Antibody Fv design against a bacterial HEPN domain-containing protein

The target was a bacterial HEPN domain-containing protein, possibly a single domain of a longer chain. Its site was largely helical, bringing together stretches near both ends of the sequence and their terminal loops. All structures and outcomes described here were computed, by predicting each complex and assessing its interface, and none was measured.

Target sequence: MSEELEIAKLWFQKAKNDLLNADNNLNAEKVPYDTVCFHCQQAAEKLLKAYLVGNKKPYPISHDLFLILEKILSLNNTAEKLRDALAILMPYAVEIRYPDDFFTPTEQDAKEARKAVNEILKWLENSMPEIFRAL

Starting Fv: VH: QVQLVQSGAEVKKPGASVKVSCKASGYSLTDALMNWMRQAPGQGLEWMGWILPAFNYSTYADKFQGRVTFTLDTSISTAYMELSRLRSDDTAVYYCARLPKSPENDEDYWGQGTLVTVSS VL: DVVMTQSPLSLPVTLGQPASISCRSSQSLLDSDGNNMLHWYLQKPGQSPQLLIYLASNRFSGVPDRFSGSGSGTDFTLKISRVEAEDVGVYYCMQVVKTPYTFGQGTKLEIK

Binder residues carry H: for the heavy chain or L: for the light chain, and target residues have no prefix. Numbering is sequential along each chain rather than by an antibody scheme. In the starting model, CDR-H2 lay against the helices, while the light chain reached Ser2, Glu125, Glu130 and Arg133. Each round was built on the incumbent, the best design up to that point, and compared with it.

In round 1, the call for H:F55E/L:D33F was that predicted binding fell sharply. H:Phe55 in CDR-H2 had nestled among Phe12, Ala15, Lys16, Leu19, Leu121 and Leu135, and L:Asp33 in CDR-L1 had hydrogen-bonded to the Ser2 backbone. The variant could not be placed reliably. A carboxylate in that mostly nonpolar pocket was the likelier cause, although the swaps were not separated.

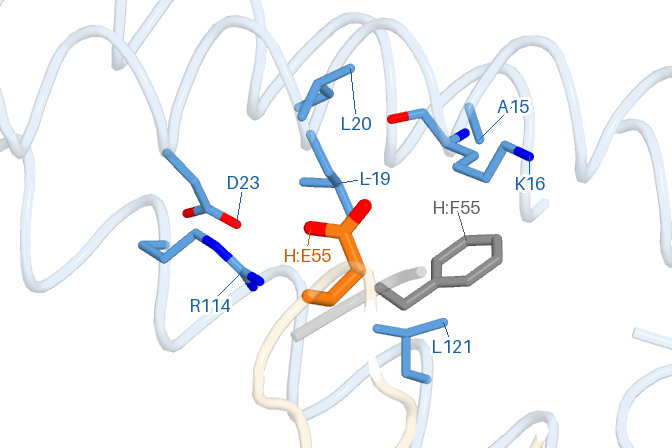
H:F55E laid onto the earlier pose, with the old side chain gray, the new one orange, and target residues including Lys16, Leu19 and Leu121 blue. The close-ups each come from a single predicted structure, whose polar contacts are dashed; the text follows the consensus of the predictions, so the two can differ.

Round 2 put H:D31M/L:M37Q on the binder, and modelled binding was far below the incumbent's. H:Asp31 in CDR-H1 had only grazed Leu135, while L:Met37 in CDR-L1 had rested against Arg133. No dependable pose emerged, and either the lost charge or the more polar neighbor for Arg133 could have been responsible.

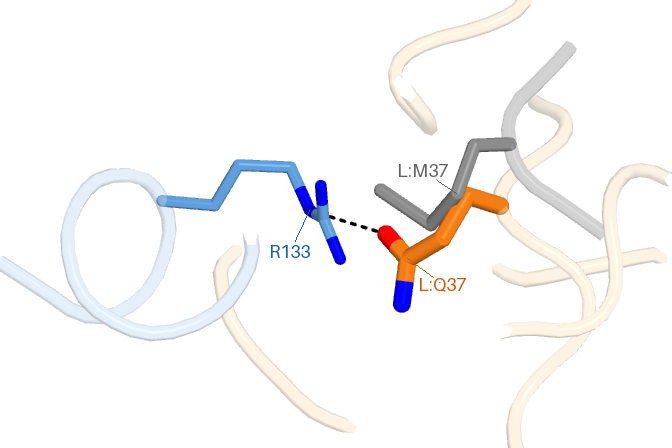
L:M37Q beside target Arg133.

After H:D108E in round 3, the interface was predicted to be much less stable. H:Asp108 in CDR-H3 had made no consistent contact with the target, yet adding a methylene left the binding mode uncertain. The contacts did not explain this, though an effect on loop shape was possible.

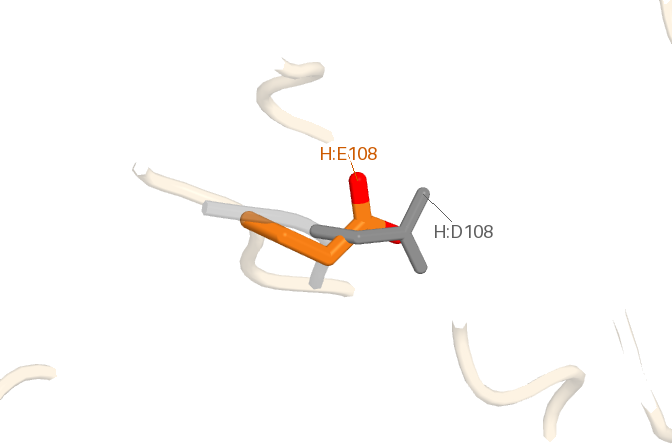
H:D108E, with no target residue near enough to draw.

The round 4 binder, with H:D31L/H:T59H, was a far weaker predicted hit than the incumbent. H:Thr59 in CDR-H2 had leaned on Glu125 and hydrogen-bonded to it, and the variant found no clear placement. A bulkier imidazole may not have fitted where the small hydroxyl did, but replacing H:Asp31 near Leu135 could also have contributed.

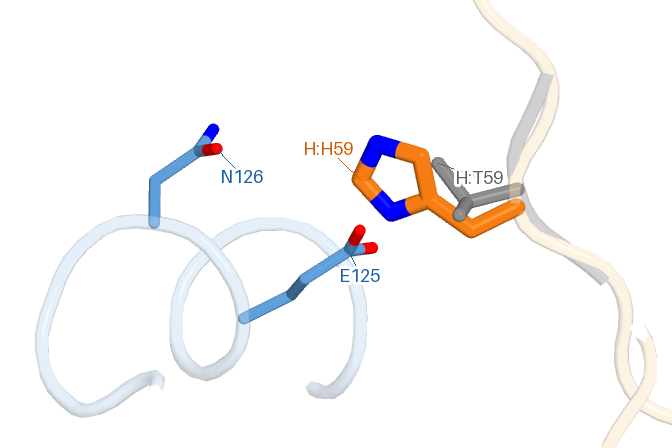
H:T59H laid onto the earlier pose, near target Glu125 and Asn126.

Round 5 logged H:L52D, and predicted affinity worsened greatly. H:Leu52 in CDR-H2 had packed against Phe132 and Leu135, whereas aspartate gave no trustworthy complex. This lone swap suggested that a short, charged side chain was costly to bury against those hydrophobic partners. The starting design remained the incumbent.

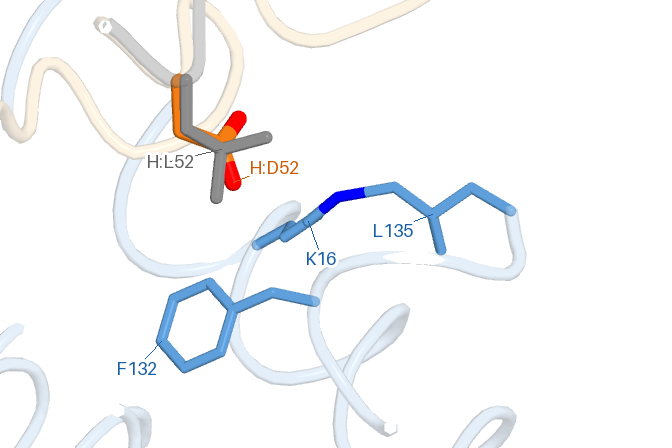
H:L52D with target Lys16, Phe132 and Leu135.

For H:F55Y/H:K101Y in round 6, the call was that predicted binding rose. H:Tyr55 kept the packing against Phe12, Lys16 and Leu135 and the backbone hydrogen bond to Arg114, and it added a hydrogen bond to the Phe12 backbone. In CDR-H3, H:Lys101 had merely brushed Arg133 and Leu135, whereas H:Tyr101 lay against Arg133. Both the new hydroxyl at H:55 and the exchange of a like charge for a ring beside arginine could have helped. The pair was carried forward as the new incumbent.

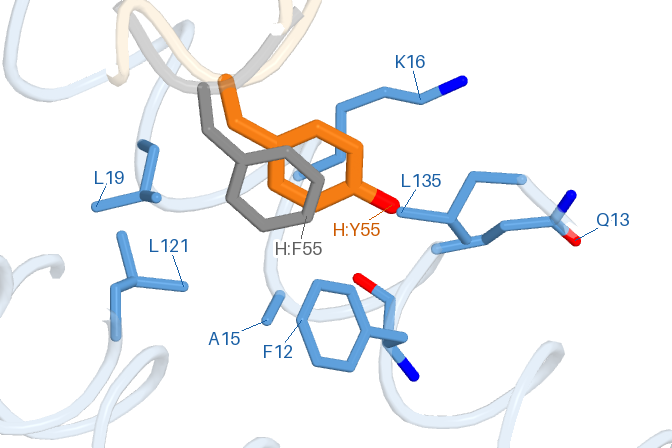
H:F55Y among target Phe12, Gln13, Lys16, Leu19 and Leu135.

With H:M34L on the binder in round 7, computed binding was about flat against the incumbent. Neither side chain at this CDR-H1 position engaged the target steadily. H:Tyr55 lost its packing against Leu135, apparently at little cost, and the swap was not kept.

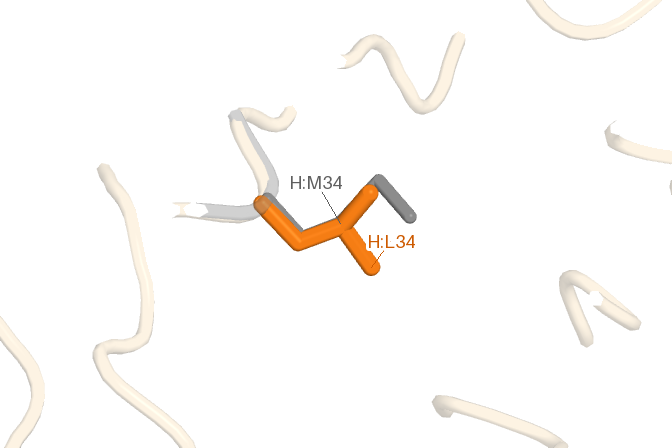
H:M34L, with no target residue within drawing range.

The modelled interface after H:Y55Q/H:Y57M in round 8 was far less stable. H:Tyr55 had occupied the pocket by Phe12 and Lys16. Its CDR-H2 neighbor H:Tyr57 had covered Leu121, Lys122 and Phe132 while hydrogen-bonding to Glu125 and the Lys122 backbone. The variant had no convincing pose, probably because flexible side chains could not reproduce that combination of flat surface and fixed hydroxyl. Each swap's share was unknown.

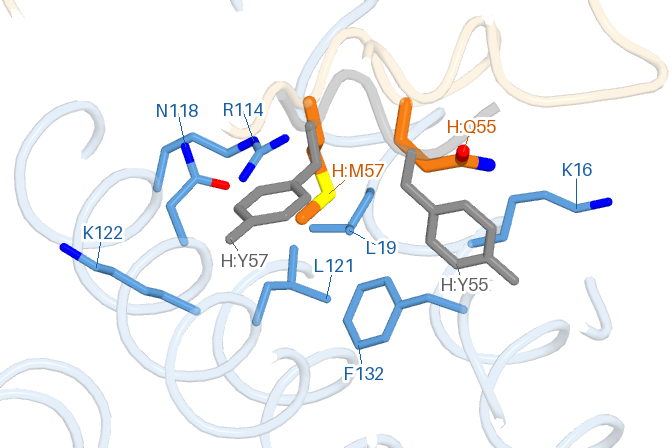
H:Y55Q/H:Y57M laid onto the earlier pose, with target Lys16, Leu19, Leu121, Lys122 and Phe132.

In round 9, the binder with H:D31L/H:Y57Q was a much weaker computed hit than the incumbent. Its position on the target was unresolved. Glutamine could offer hydrogen bonds, but presumably not the broad packing of H:Tyr57 across Leu121, Lys122 and Phe132. The accompanying loss of H:Asp31, at the fringe by Leu135, again prevented a clean attribution.

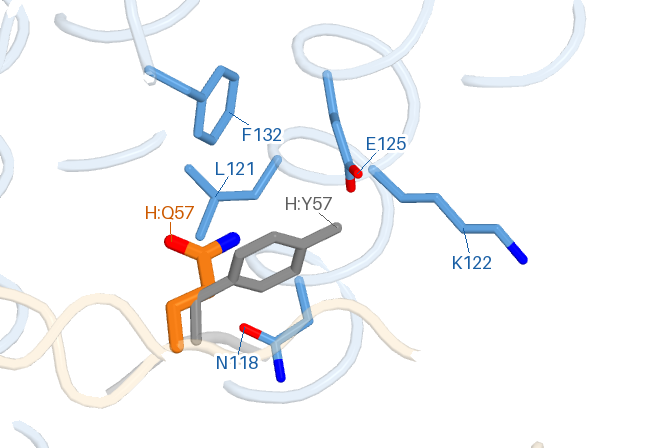
H:Y57Q laid onto the earlier pose, with target Leu121, Lys122, Glu125 and Phe132.

Round 10 logged L:D33L, with expected affinity roughly maintained. In the incumbent, L:Asp33 only skimmed Met1, Ser2 and Leu5, and leucine settled against Leu5. This edge of the site seemed to accept an aliphatic side chain without rewarding it, so aspartate stayed.

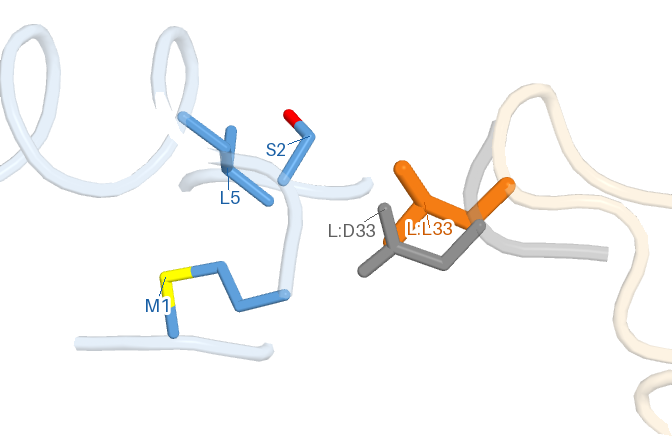
L:D33L near target Met1, Ser2 and Leu5.

The call on H:W50L/H:L52F in round 11 was a steep drop in predicted binding. H:Trp50 in CDR-H2 had pressed against Glu125 and Phe132, with H:Leu52 alongside on Phe132 and Leu135. Both replacements were hydrophobic, yet no reliable arrangement resulted. Shrinking one side chain while enlarging the other may have spoiled the fit around Phe132.

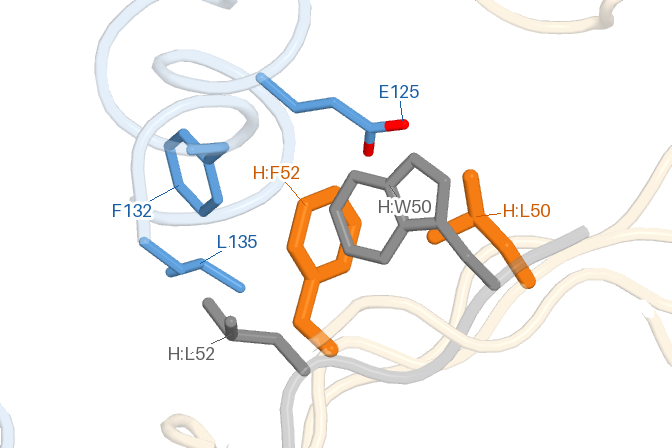
H:W50L/H:L52F with target Glu125, Phe132 and Leu135.

Round 12 placed H:A32D on the binder, and modelled binding was up on the incumbent. H:Ala32 in CDR-H1 had no regular target partner, and aspartate only just reached Ala134. H:Leu52 and H:Tyr55 lost their packing against Leu135, as did L:Met37 against Arg133. The new residue's own contact hardly explained the gain, but neighboring H:Asp31 now formed a salt bridge with Lys16, suggesting a favorable shift of the loop. This design became the incumbent.

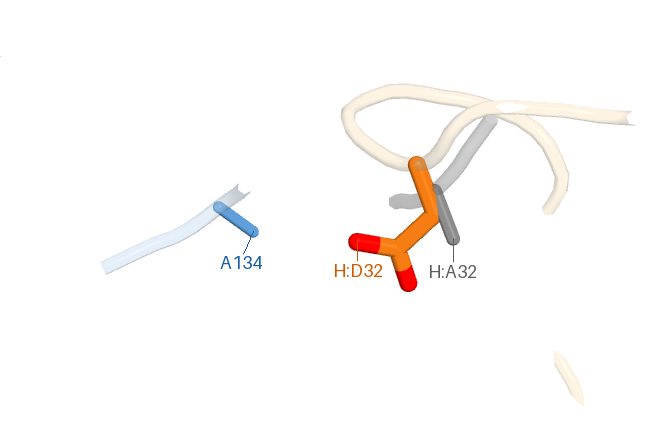
H:A32D near target Ala134.

Following H:D31W/L:D33Y in round 13, the interface was computed to be much less stable. H:Trp31 lay against Lys16 in place of the salt bridge, and L:Tyr33 met Leu5 and Glu130 where aspartate had touched Met1. Added aromatic surface apparently failed to repay the lost charge pairing, although the light-chain swap may have had its own cost.

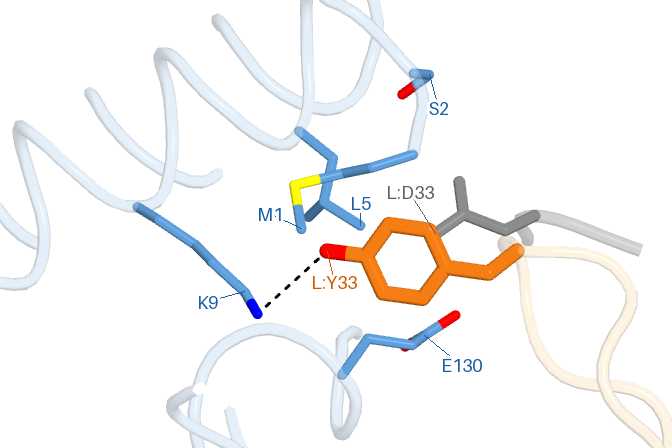
L:D33Y with target Met1, Leu5 and Glu130.

The binder with H:Y55F, in round 14, was a far weaker predicted hit than the incumbent. Phenylalanine retained Phe12, Lys16, Leu19 and the backbone bond to Arg114, and it also reached Ala15, Leu47 and Leu121. However, the tyrosine's hydrogen bonds to the Phe12 and Gln13 backbone disappeared, along with the salt bridge from H:Asp31 to Lys16. This reversion isolated the hydroxyl and implied that, in this background, those polar contacts outweighed wider hydrophobic packing.

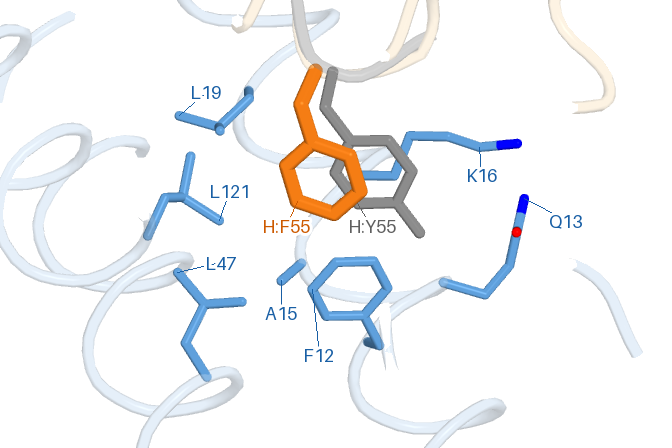
H:Y55F among target Phe12, Gln13, Lys16, Leu19, Leu47 and Leu121.

Round 15 logged H:W50D/L:S32R, and predicted affinity worsened severely. H:Trp50 had covered Glu125 and Phe132, and L:Ser32 in CDR-L1 had hydrogen-bonded to Glu130. The variant's placement was too uncertain to interpret. Aspartate plausibly sacrificed packing and repelled Glu125, while arginine, despite a charge complementary to Glu130, may have been too long.

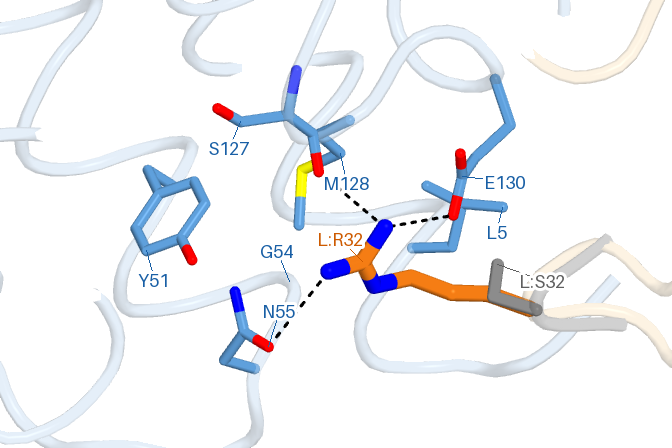
L:S32R with target Leu5, Tyr51, Met128 and Glu130.

The best design overall came from round 12. It carried H:A32D/H:F55Y/H:K101Y with an unchanged light chain, had a confidently modelled interface, and was predicted to bind far better than the start.

Final Fv: VH: QVQLVQSGAEVKKPGASVKVSCKASGYSLTDDLMNWMRQAPGQGLEWMGWILPAYNYSTYADKFQGRVTFTLDTSISTAYMELSRLRSDDTAVYYCARLPYSPENDEDYWGQGTLVTVSS VL: DVVMTQSPLSLPVTLGQPASISCRSSQSLLDSDGNNMLHWYLQKPGQSPQLLIYLASNRFSGVPDRFSGSGSGTDFTLKISRVEAEDVGVYYCMQVVKTPYTFGQGTKLEIK

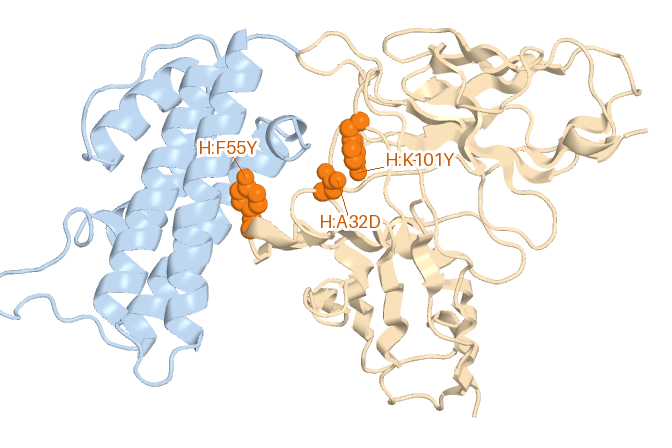
The whole final complex, with the target pale blue, the binder pale orange and the side chains changed from the start as orange spheres.

The predictions favored an interface built around CDR-H2. They preferred tyrosine at H:55, with its ring against Phe12, Lys16 and Leu19 and its hydroxyl on the helix backbone, and leucine over aspartate at H:52, which finished against Phe12. They also supported keeping the large ring of H:Trp50, the phenol of H:Tyr57 and the small hydroxyl of H:Thr59 around Glu125 and Phe132, though that evidence came from paired swaps. In CDR-H1 they favored aspartate at H:32, alongside H:Asp31 paired with Lys16.

Elsewhere, the preferred model held Arg133 with the ring of H:Tyr101, never tested alone, and with backbone hydrogen bonds from L:Val96 and L:Val97. Small hydroxyl side chains at L:Ser32 and L:Thr99 served Glu130 and Glu125, respectively. Leucine was tolerated at H:34 and L:33 without benefit. The predictions argued against putting acids at the hydrophobic CDR-H2 positions, replacing that loop's rings with flexible side chains, lengthening H:Asp108, or trading well-placed polar contacts for bulk.